# Substitutions in a minibinder against a bacterial DUF4258 protein

The target is a bacterial DUF4258 domain-containing protein.

Target sequence: MKNYQHFHEKIIELAKKHILYTPHAIRQMNSEKRMITTNDVEKVISGGRIIEDYPDDKRGHSCLMHAEINERHIHIVCAPKDNYVAIITAYVPDKEIWSNNFNTRIKK

Starting minibinder sequence: GKAYFSFGNGILIESDSPELVVKMARRLAERKGLKFTVSEAFQKASEAFRNNDFAKFYEAIKKFIEENKEFLESMTDEDLQEFIKFLSEQ

Predicted starting complex, target first:
Amino acid sequence: MKNYQHFHEKIIELAKKHILYTPHAIRQMNSEKRMITTNDVEKVISGGRIIEDYPDDKRGHSCLMHAEINERHIHIVCAPKDNYVAIITAYVPDKEIWSNNFNTRIKK
Amino acid sequence: GKAYFSFGNGILIESDSPELVVKMARRLAERKGLKFTVSEAFQKASEAFRNNDFAKFYEAIKKFIEENKEFLESMTDEDLQEFIKFLSEQ
Repeated sequence: MKNYQHFHEKIIELAKKHILYTPHAIRQMNSEKRMITTNDVEKVISGGRIIEDYPDDKRGHSCLMHAEINERHIHIVCAPKDNYVAIITAYVPDKEIWSNNFNTRIKK
Repeated sequence: GKAYFSFGNGILIESDSPELVVKMARRLAERKGLKFTVSEAFQKASEAFRNNDFAKFYEAIKKFIEENKEFLESMTDEDLQEFIKFLSEQ
């Protein structure tokens, strides 16, 4: 089992400085199905968990984080940079793709 | 290039349409009876960010926040979400 504690702590510290929202992330957050706020994203970062890591992501070493916020499961993809955390996307996970706890993908 | 807008609370918005960012900020400020100033600090912050020069970025952001202190302090969570929703629809 991978230990993401150091990577997660890095993300938390950088998020205190700045969180950057890209045009793509903003569009994904504000779709009618999602309606995910910046406060929701901050809660996922501070209180959620890393469930997948993407060390070879072209956008830099990124990860998938999950938390349940106000009885809704939220996934975010983010990447720690030198002085900020970039939000690549955010969504409400599809129960046809993710397990009942939304931490693992459903096998075929 | 891309522009980078700060709300003074650690939230940064990257935009391909800096003119729309300025337009929406001005609209919100006018609705509140406050000024929103576009100065060299705004342009310098975006340039510094694109160049990964974070010492210059933080210096420019501090000046941008000081120039627009009353407006930025007036921003509610509802105002922020309205601003973001406006950008998402472009």

Every structure and binding outcome described here comes from computational prediction, and none has been measured.

## Ile11→Leu + Glu14→Leu

Problem: Does the binder's Ile11→Leu + Glu14→Leu mutant lose predicted affinity for the target?

Solution: Yes, much predicted affinity is lost, and the starting design remains the baseline. Both positions lie in the binder's second strand. Ile11 rests against target Tyr21 and Thr38, while Glu14 pairs its backbone with target Tyr21 and lies against target Pro23. The mutant cannot be placed reliably on the target. Disturbed strand pairing is a plausible cause, but either substitution could be responsible.

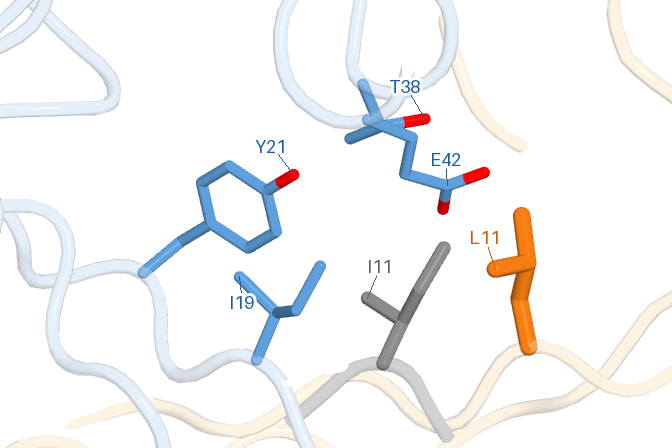
Ile11→Leu laid onto the baseline pose, with the old side chain gray, the new one orange, and target Ile19, Tyr21, Thr38 and Glu42 blue. In every panel, a dashed line is a polar contact in that particular model; the text follows the consensus of the predictions, so the two can differ.

## Glu14→Met

Problem: Does the Glu14→Met mutant enhance predicted binding to the target?

Solution: No, it sharply reduces predicted binding. Exchanging the carboxylate for an uncharged thioether is enough to leave the binder without a dependable pose. Methionine could make the same backbone hydrogen bond to target Tyr21, so the glutamate side chain itself seems to matter.

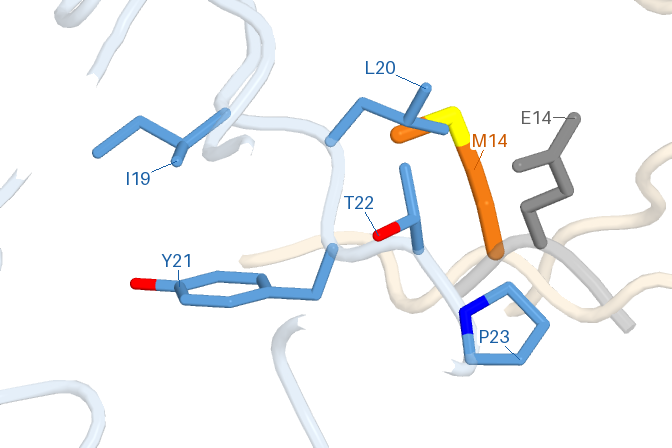
Glu14→Met on the baseline pose, beside target Tyr21, Thr22 and Pro23.

## Tyr58→Leu

Problem: Is Tyr58→Leu expected to hurt binding?

Solution: No, it is predicted to help, and this mutant becomes the baseline. In the binder's third helix, Tyr58 lies against target His18 and Asn83 and hydrogen-bonds to the Asn83 backbone. Leucine only grazes His18, but binder Phe54 now settles against that histidine. Elsewhere, binder Asp77 loses its hydrogen bond to target Asn39. The smaller side chain may let the neighboring ring fit well enough to outweigh these losses.

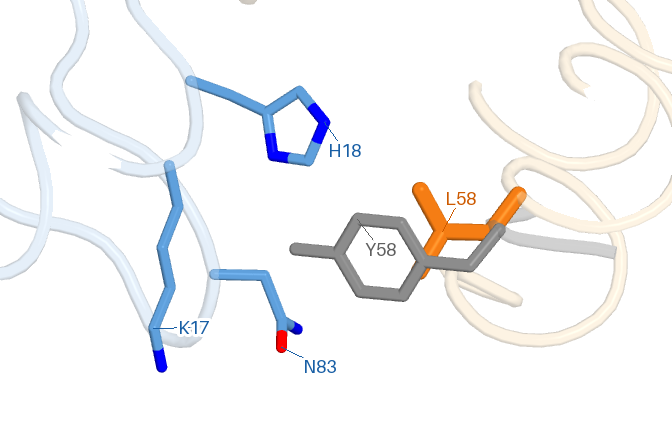
Tyr58→Leu with target Lys17, His18 and Asn83.

## Leu87→Arg

Problem: Does the Leu87→Arg mutant lose computed affinity?

Solution: Yes, computed affinity falls steeply. Leu87, in the binder's fourth helix, only brushes target Ile26, yet arginine there leaves no reliable complex. A long, charged side chain may be hard to accommodate beside this nonpolar surface.

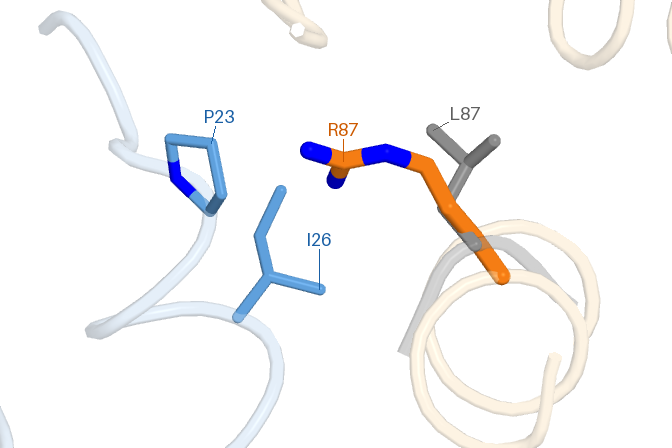
Leu87→Arg on the baseline pose, near target Pro23 and Ile26.

## Ile11→Leu + Glu14→Ile

Problem: Does the Ile11→Leu + Glu14→Ile mutant enhance modelled binding?

Solution: No, modelled binding is greatly reduced. The binder strand that meets target Tyr21, Pro23 and Thr38 no longer has a trustworthy placement. Isoleucine is β-branched and generally suits strands, but having it at position 14 is evidently not enough in this pair.

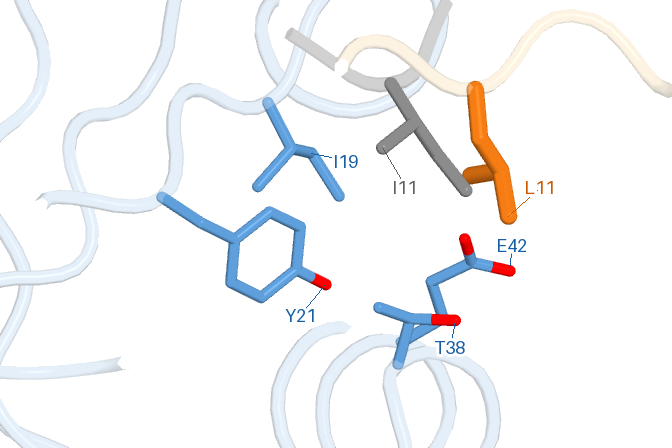
Ile11→Leu on the baseline pose, with target Ile19, Tyr21, Thr38 and Glu42.

## Ser88→Asp

Problem: Does Ser88→Asp hurt predicted binding?

Solution: Yes, it hurts predicted binding badly. Ser88, in the binder's fourth helix, nestles against target Ile26 and Asn30. The mutant docks differently, with Asp88 touching and hydrogen-bonding to target His18. The original site probably accommodates a carboxylate poorly, and a new hydrogen bond in another pose need not mean a better interface.

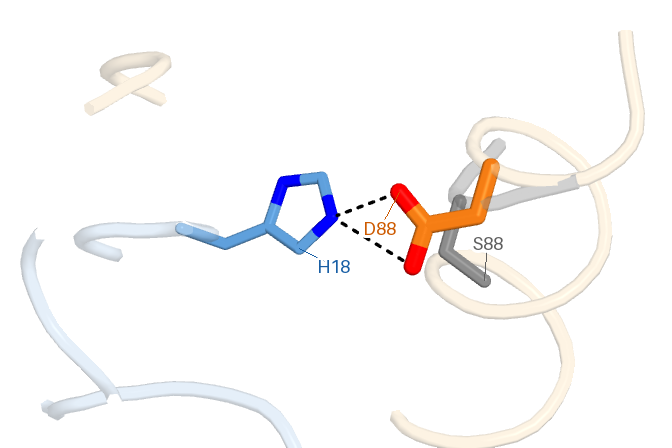
Ser88→Asp beside target His18, with the baseline binder laid onto the new pose.

## Asp16→Ile + Phe49→Val

Problem: Is the Asp16→Ile + Phe49→Val mutant predicted to lose affinity?

Solution: Yes, the predicted loss is large. Binder loop position 16 skims target Pro23 with either side chain. Phe49, in the binder's second helix, covers target Leu20 and Tyr84, whereas valine makes no lasting contact. Binder Leu58 also takes over from Phe54 against target His18. Losing the ring's reach is the likelier cause, although the substitutions are not separated.

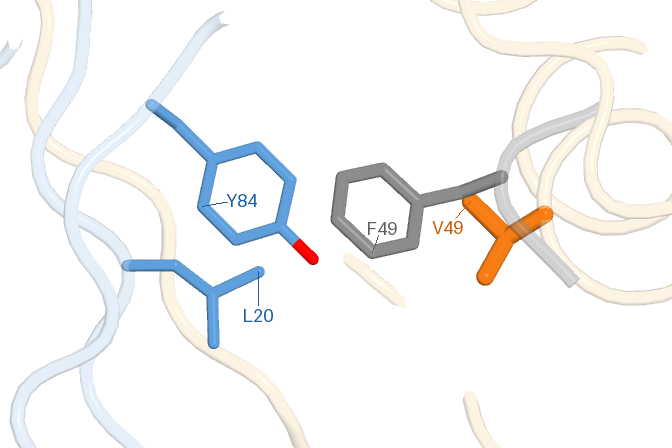
Phe49→Val with target Leu20 and Tyr84.

## Gln81→Glu + Ile84→Phe

Problem: Does the Gln81→Glu + Ile84→Phe mutant enhance computed binding?

Solution: No, computed binding is much weaker. In the baseline's fourth helix, Gln81 meets target Thr37 and hydrogen-bonds to target Thr38, while Ile84 leans on target Ile26. The mutant finds no convincing pose. The added charge, the rigid bulk of the ring, or both could keep this helix from seating.

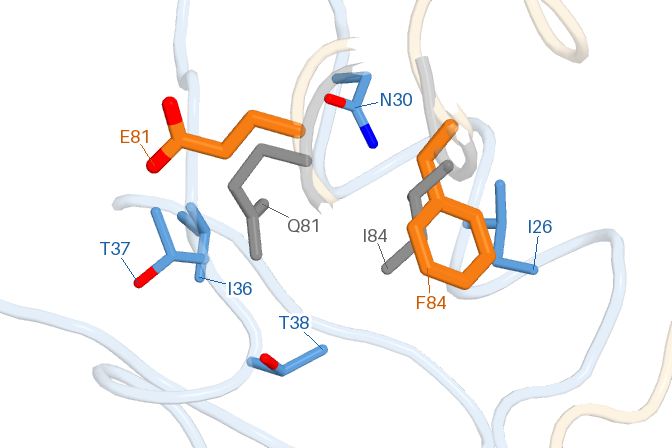
Gln81→Glu + Ile84→Phe on the baseline pose, near target Ile26, Asn30, Thr37 and Thr38.

## Asp16→Phe + Ser88→Lys

Problem: Does Asp16→Phe + Ser88→Lys hurt modelled binding?

Solution: Yes, modelled binding suffers severely. Binder Asp16 sits at the fringe of target Pro23, and binder Ser88 fits against target Ile26 and Asn30. Both replacements add bulk and make the binder less negative, but with no credible pose, the contacts cannot show which matters.

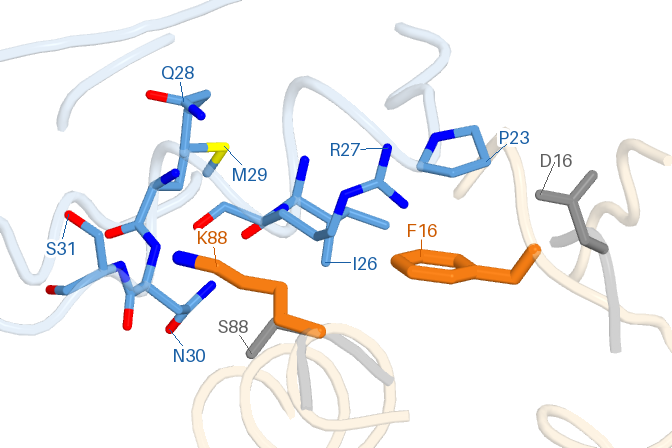
Asp16→Phe + Ser88→Lys on the baseline pose, with target Pro23, Ile26, Arg27 and Asn30.

## Ile11→Thr + Ile84→Met

Problem: Does the Ile11→Thr + Ile84→Met mutant lose predicted affinity?

Solution: No, it gains predicted affinity, and both substitutions join Tyr58→Leu in the baseline. Binder Thr11 keeps isoleucine's β-branching and its contact with target Tyr21, but lets go of target Thr38. Binder Met84 retains the contact with target Ile26 and extends to target Tyr21, Met29 and Thr38.

Flexible, unbranched methionine plausibly fills this largely nonpolar patch better than isoleucine. The substitutions may also cooperate, since Thr38 passes from one to the other, so neither can take sole credit.

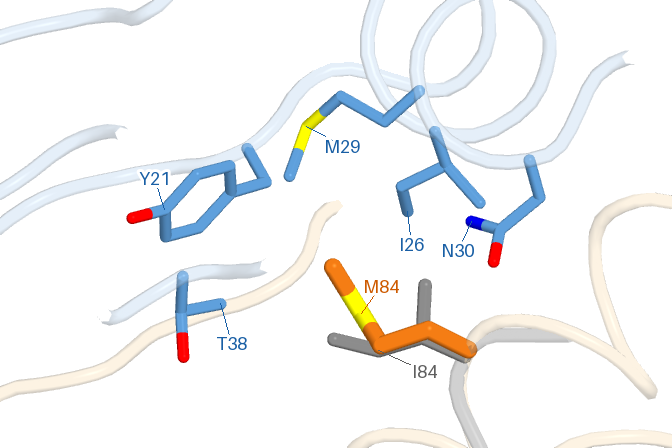
Ile84→Met among target Tyr21, Ile26, Met29, Asn30 and Thr38.

## Asp77→Tyr + Leu87→Met

Problem: Is the Asp77→Tyr + Leu87→Met mutant expected to enhance binding?

Solution: No, predicted binding is about the same, and the baseline stays. In this baseline's fourth helix, Asp77 again hydrogen-bonds to target Asn39. Tyrosine bonds to target Thr37 instead and lies against both residues, apparently an even trade. Binder Met87, like leucine, hardly reaches target Ile26.

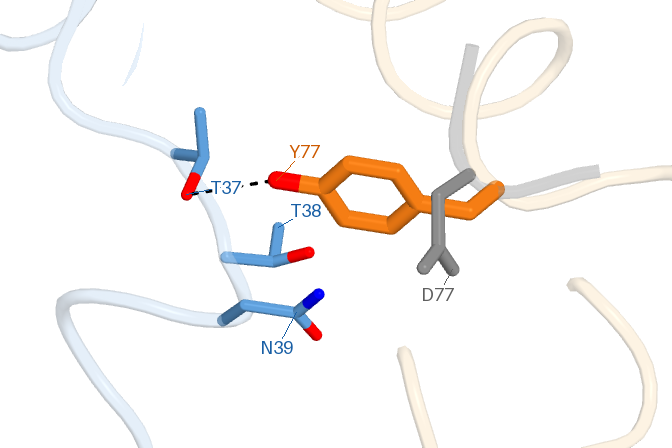
Asp77→Tyr with target Thr37, Thr38 and Asn39.

## Asp77→Asn + Lys85→Tyr

Problem: Does Asp77→Asn + Lys85→Tyr hurt computed binding?

Solution: No, computed binding is essentially unchanged, and neither substitution is carried forward. Binder Asn77 keeps only a glancing contact with target Asn39 in place of the hydrogen bond. Farther along the same helix, Tyr85 rests on target Asn30, which lysine scarcely meets. These effects may cancel, or both may be minor.

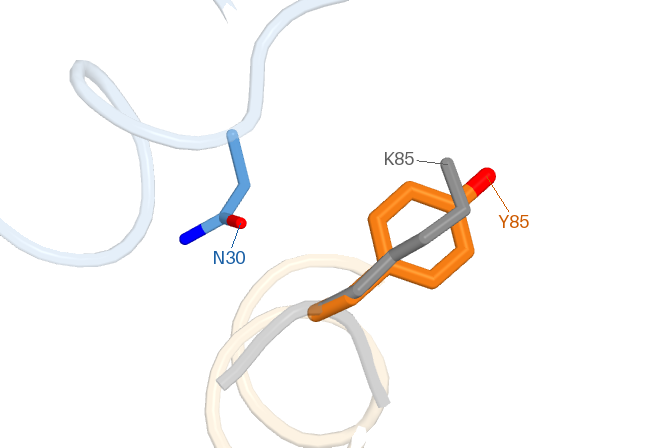
Lys85→Tyr beside target Asn30.

## Ser88→Lys

Problem: Does the Ser88→Lys mutant lose modelled affinity?

Solution: Yes, a great deal of modelled affinity is lost. Lysine reaches target Arg27 and Asn30 and hydrogen-bonds to the Asn30 backbone, but gives up serine's contact with target Ile26. Binder Ile13 also leaves Ile26, and binder Phe54 leaves target His18. Together with the aspartate result, this suggests that a larger, charged side chain here unsettles the wider interface.

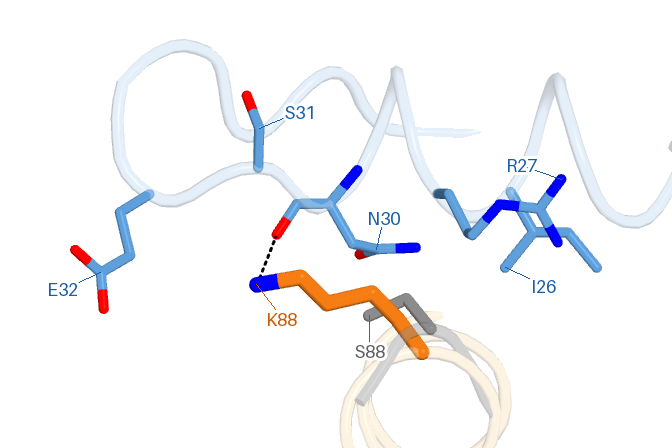
Ser88→Lys with target Ile26, Arg27, Asn30, Ser31 and Glu32.

## Glu14→Asp

Problem: Does the Glu14→Asp mutant enhance predicted binding?

Solution: No, it strongly reduces predicted binding. The binder shifts, and Asp14 holds neither the backbone pairing with target Tyr21 nor the contact with target Pro23. Binder Ile13 and Phe54 also part from target Ile26 and His18, respectively. Keeping the charge is therefore not enough, and aspartate's shorter reach or weaker preference for strands may be why.

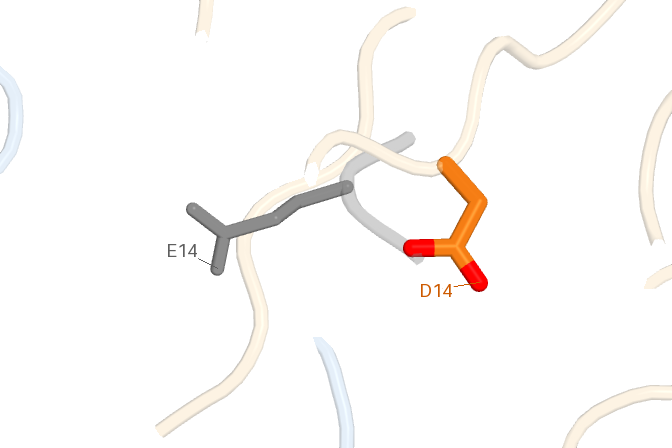
Glu14→Asp with the baseline binder laid onto the new pose and no target residue near enough to draw.

## Glu14→Ser + Phe54→Leu

Problem: Is Glu14→Ser + Phe54→Leu predicted to hurt binding?

Solution: Yes, the predicted harm is large, and no well-defined complex emerges. Serine shortens the binder side chain beside target Pro23, while leucine removes the ring that spans target His18, Asn83 and Tyr84. The sensitivity of position 14 could explain everything, so the effect of Leu54 alone is unknown.

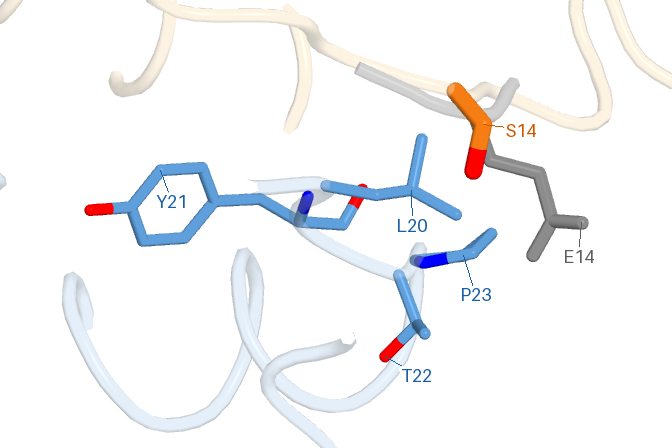
Glu14→Ser on the baseline pose, beside target Leu20, Tyr21, Thr22 and Pro23.

## Glu14→Phe + Met84→Leu

Problem: Does the Glu14→Phe + Met84→Leu mutant lose computed affinity?

Solution: Yes, computed affinity drops far below the baseline, and the binder's placement becomes uncertain. Leucine may lack methionine's reach across target Tyr21, Ile26, Met29 and Thr38. However, replacing binder Glu14, here with a bulky ring, could account for the loss by itself.

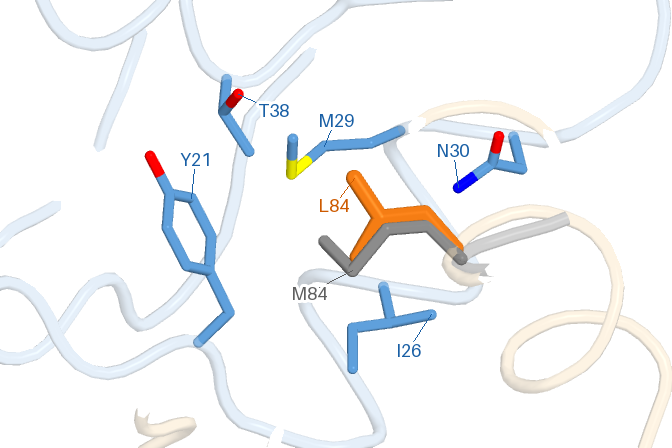
Met84→Leu on the baseline pose, among target Tyr21, Ile26, Met29 and Thr38.

## Phe54→Tyr

Problem: Does the Phe54→Tyr mutant enhance modelled binding?

Solution: No, modelled binding is practically unaltered, so the binder's third helix keeps Phe54. Tyrosine hydrogen-bonds to target His18 and the target Asn83 backbone. It stays against Asn83 but loses phenylalanine's close packing with target His18 and Tyr84. The polar gains seem only to offset the lost packing.

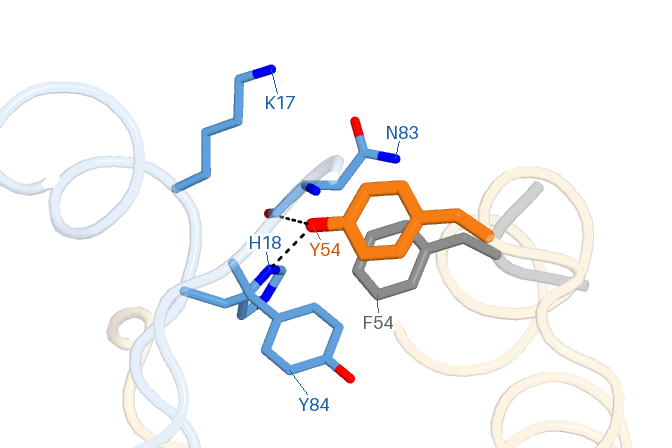
Phe54→Tyr with target Lys17, His18, Asn83 and Tyr84.

## Phe49→Leu + Met75→Phe

Problem: Does Phe49→Leu + Met75→Phe hurt predicted binding?

Solution: Yes, it hurts predicted binding, and the baseline stands. Binder Leu49 only grazes target Leu20 and Tyr84, where phenylalanine sits snugly. Binder loop position 75 has no persistent target contact before or after. As with valine, lost packing at position 49 is the likely cause, though Phe75 could affect the binder's own fold.

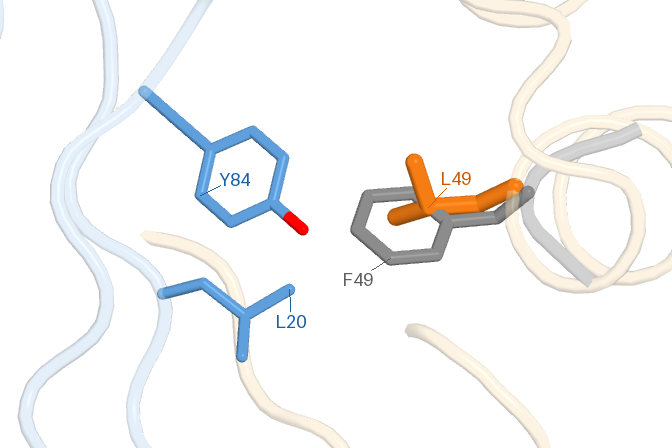
Phe49→Leu with target Leu20 and Tyr84.

## The final design: Ile11→Thr + Tyr58→Leu + Ile84→Met

The best design carries these three substitutions. Its interface is modelled with confidence, and it is predicted to bind far better than the starting design.

Final sequence: GKAYFSFGNGTLIESDSPELVVKMARRLAERKGLKFTVSEAFQKASEAFRNNDFAKFLEAIKKFIEENKEFLESMTDEDLQEFMKFLSEQ

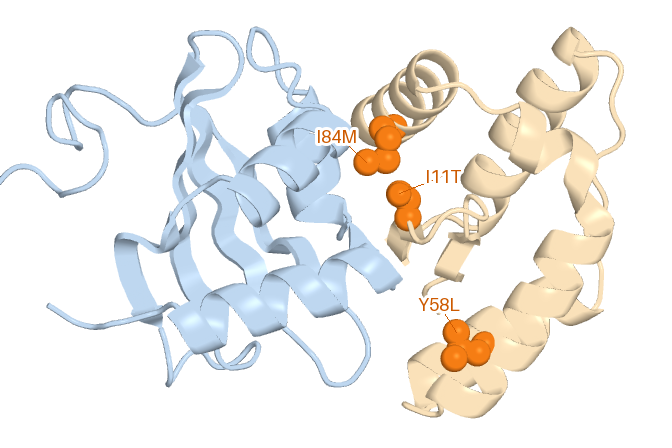
The final complex, with the target pale blue, the binder pale orange, and the side chains that differ from the start as orange spheres.

## What this target wants from a binder

The predictions favor a binder strand paired with the target's strand, with binder Gly10, Leu12 and Glu14 making backbone hydrogen bonds to target Ile19 and Tyr21. Around it, binder Tyr4 and Leu12 cover target Leu20, and binder Ile13 meets target Ile26. Glutamate is preferred at binder position 14, where every mutant fares far worse, including methionine and aspartate as lone substitutions. Position 11 accepts β-branched isoleucine or threonine, while leucine appears only alongside a change at 14.

On one flank, the predictions favor aromatic rings: binder Phe49 against target Leu20 and Tyr84, and phenylalanine or tyrosine at binder position 54 by target His18 and Asn83. Nearby, binder position 58 does better with leucine than with tyrosine.

On the other flank, they favor flexible, nonpolar binder Met84, in company with Thr11, across target Tyr21, Ile26, Met29 and Thr38. Small, neutral binder Ser88 suits target Ile26 and Asn30. Binder Leu80 and Gln81 support this helix at target Thr38 and Thr37, and binder positions 77 and 85 appear tolerant.

For predicted binding, the binder changes to avoid are replacing Glu14, putting arginine at 87 or a larger, charged side chain at 88, and probably shrinking Phe49. The pair Gln81→Glu + Ile84→Phe is also disfavored.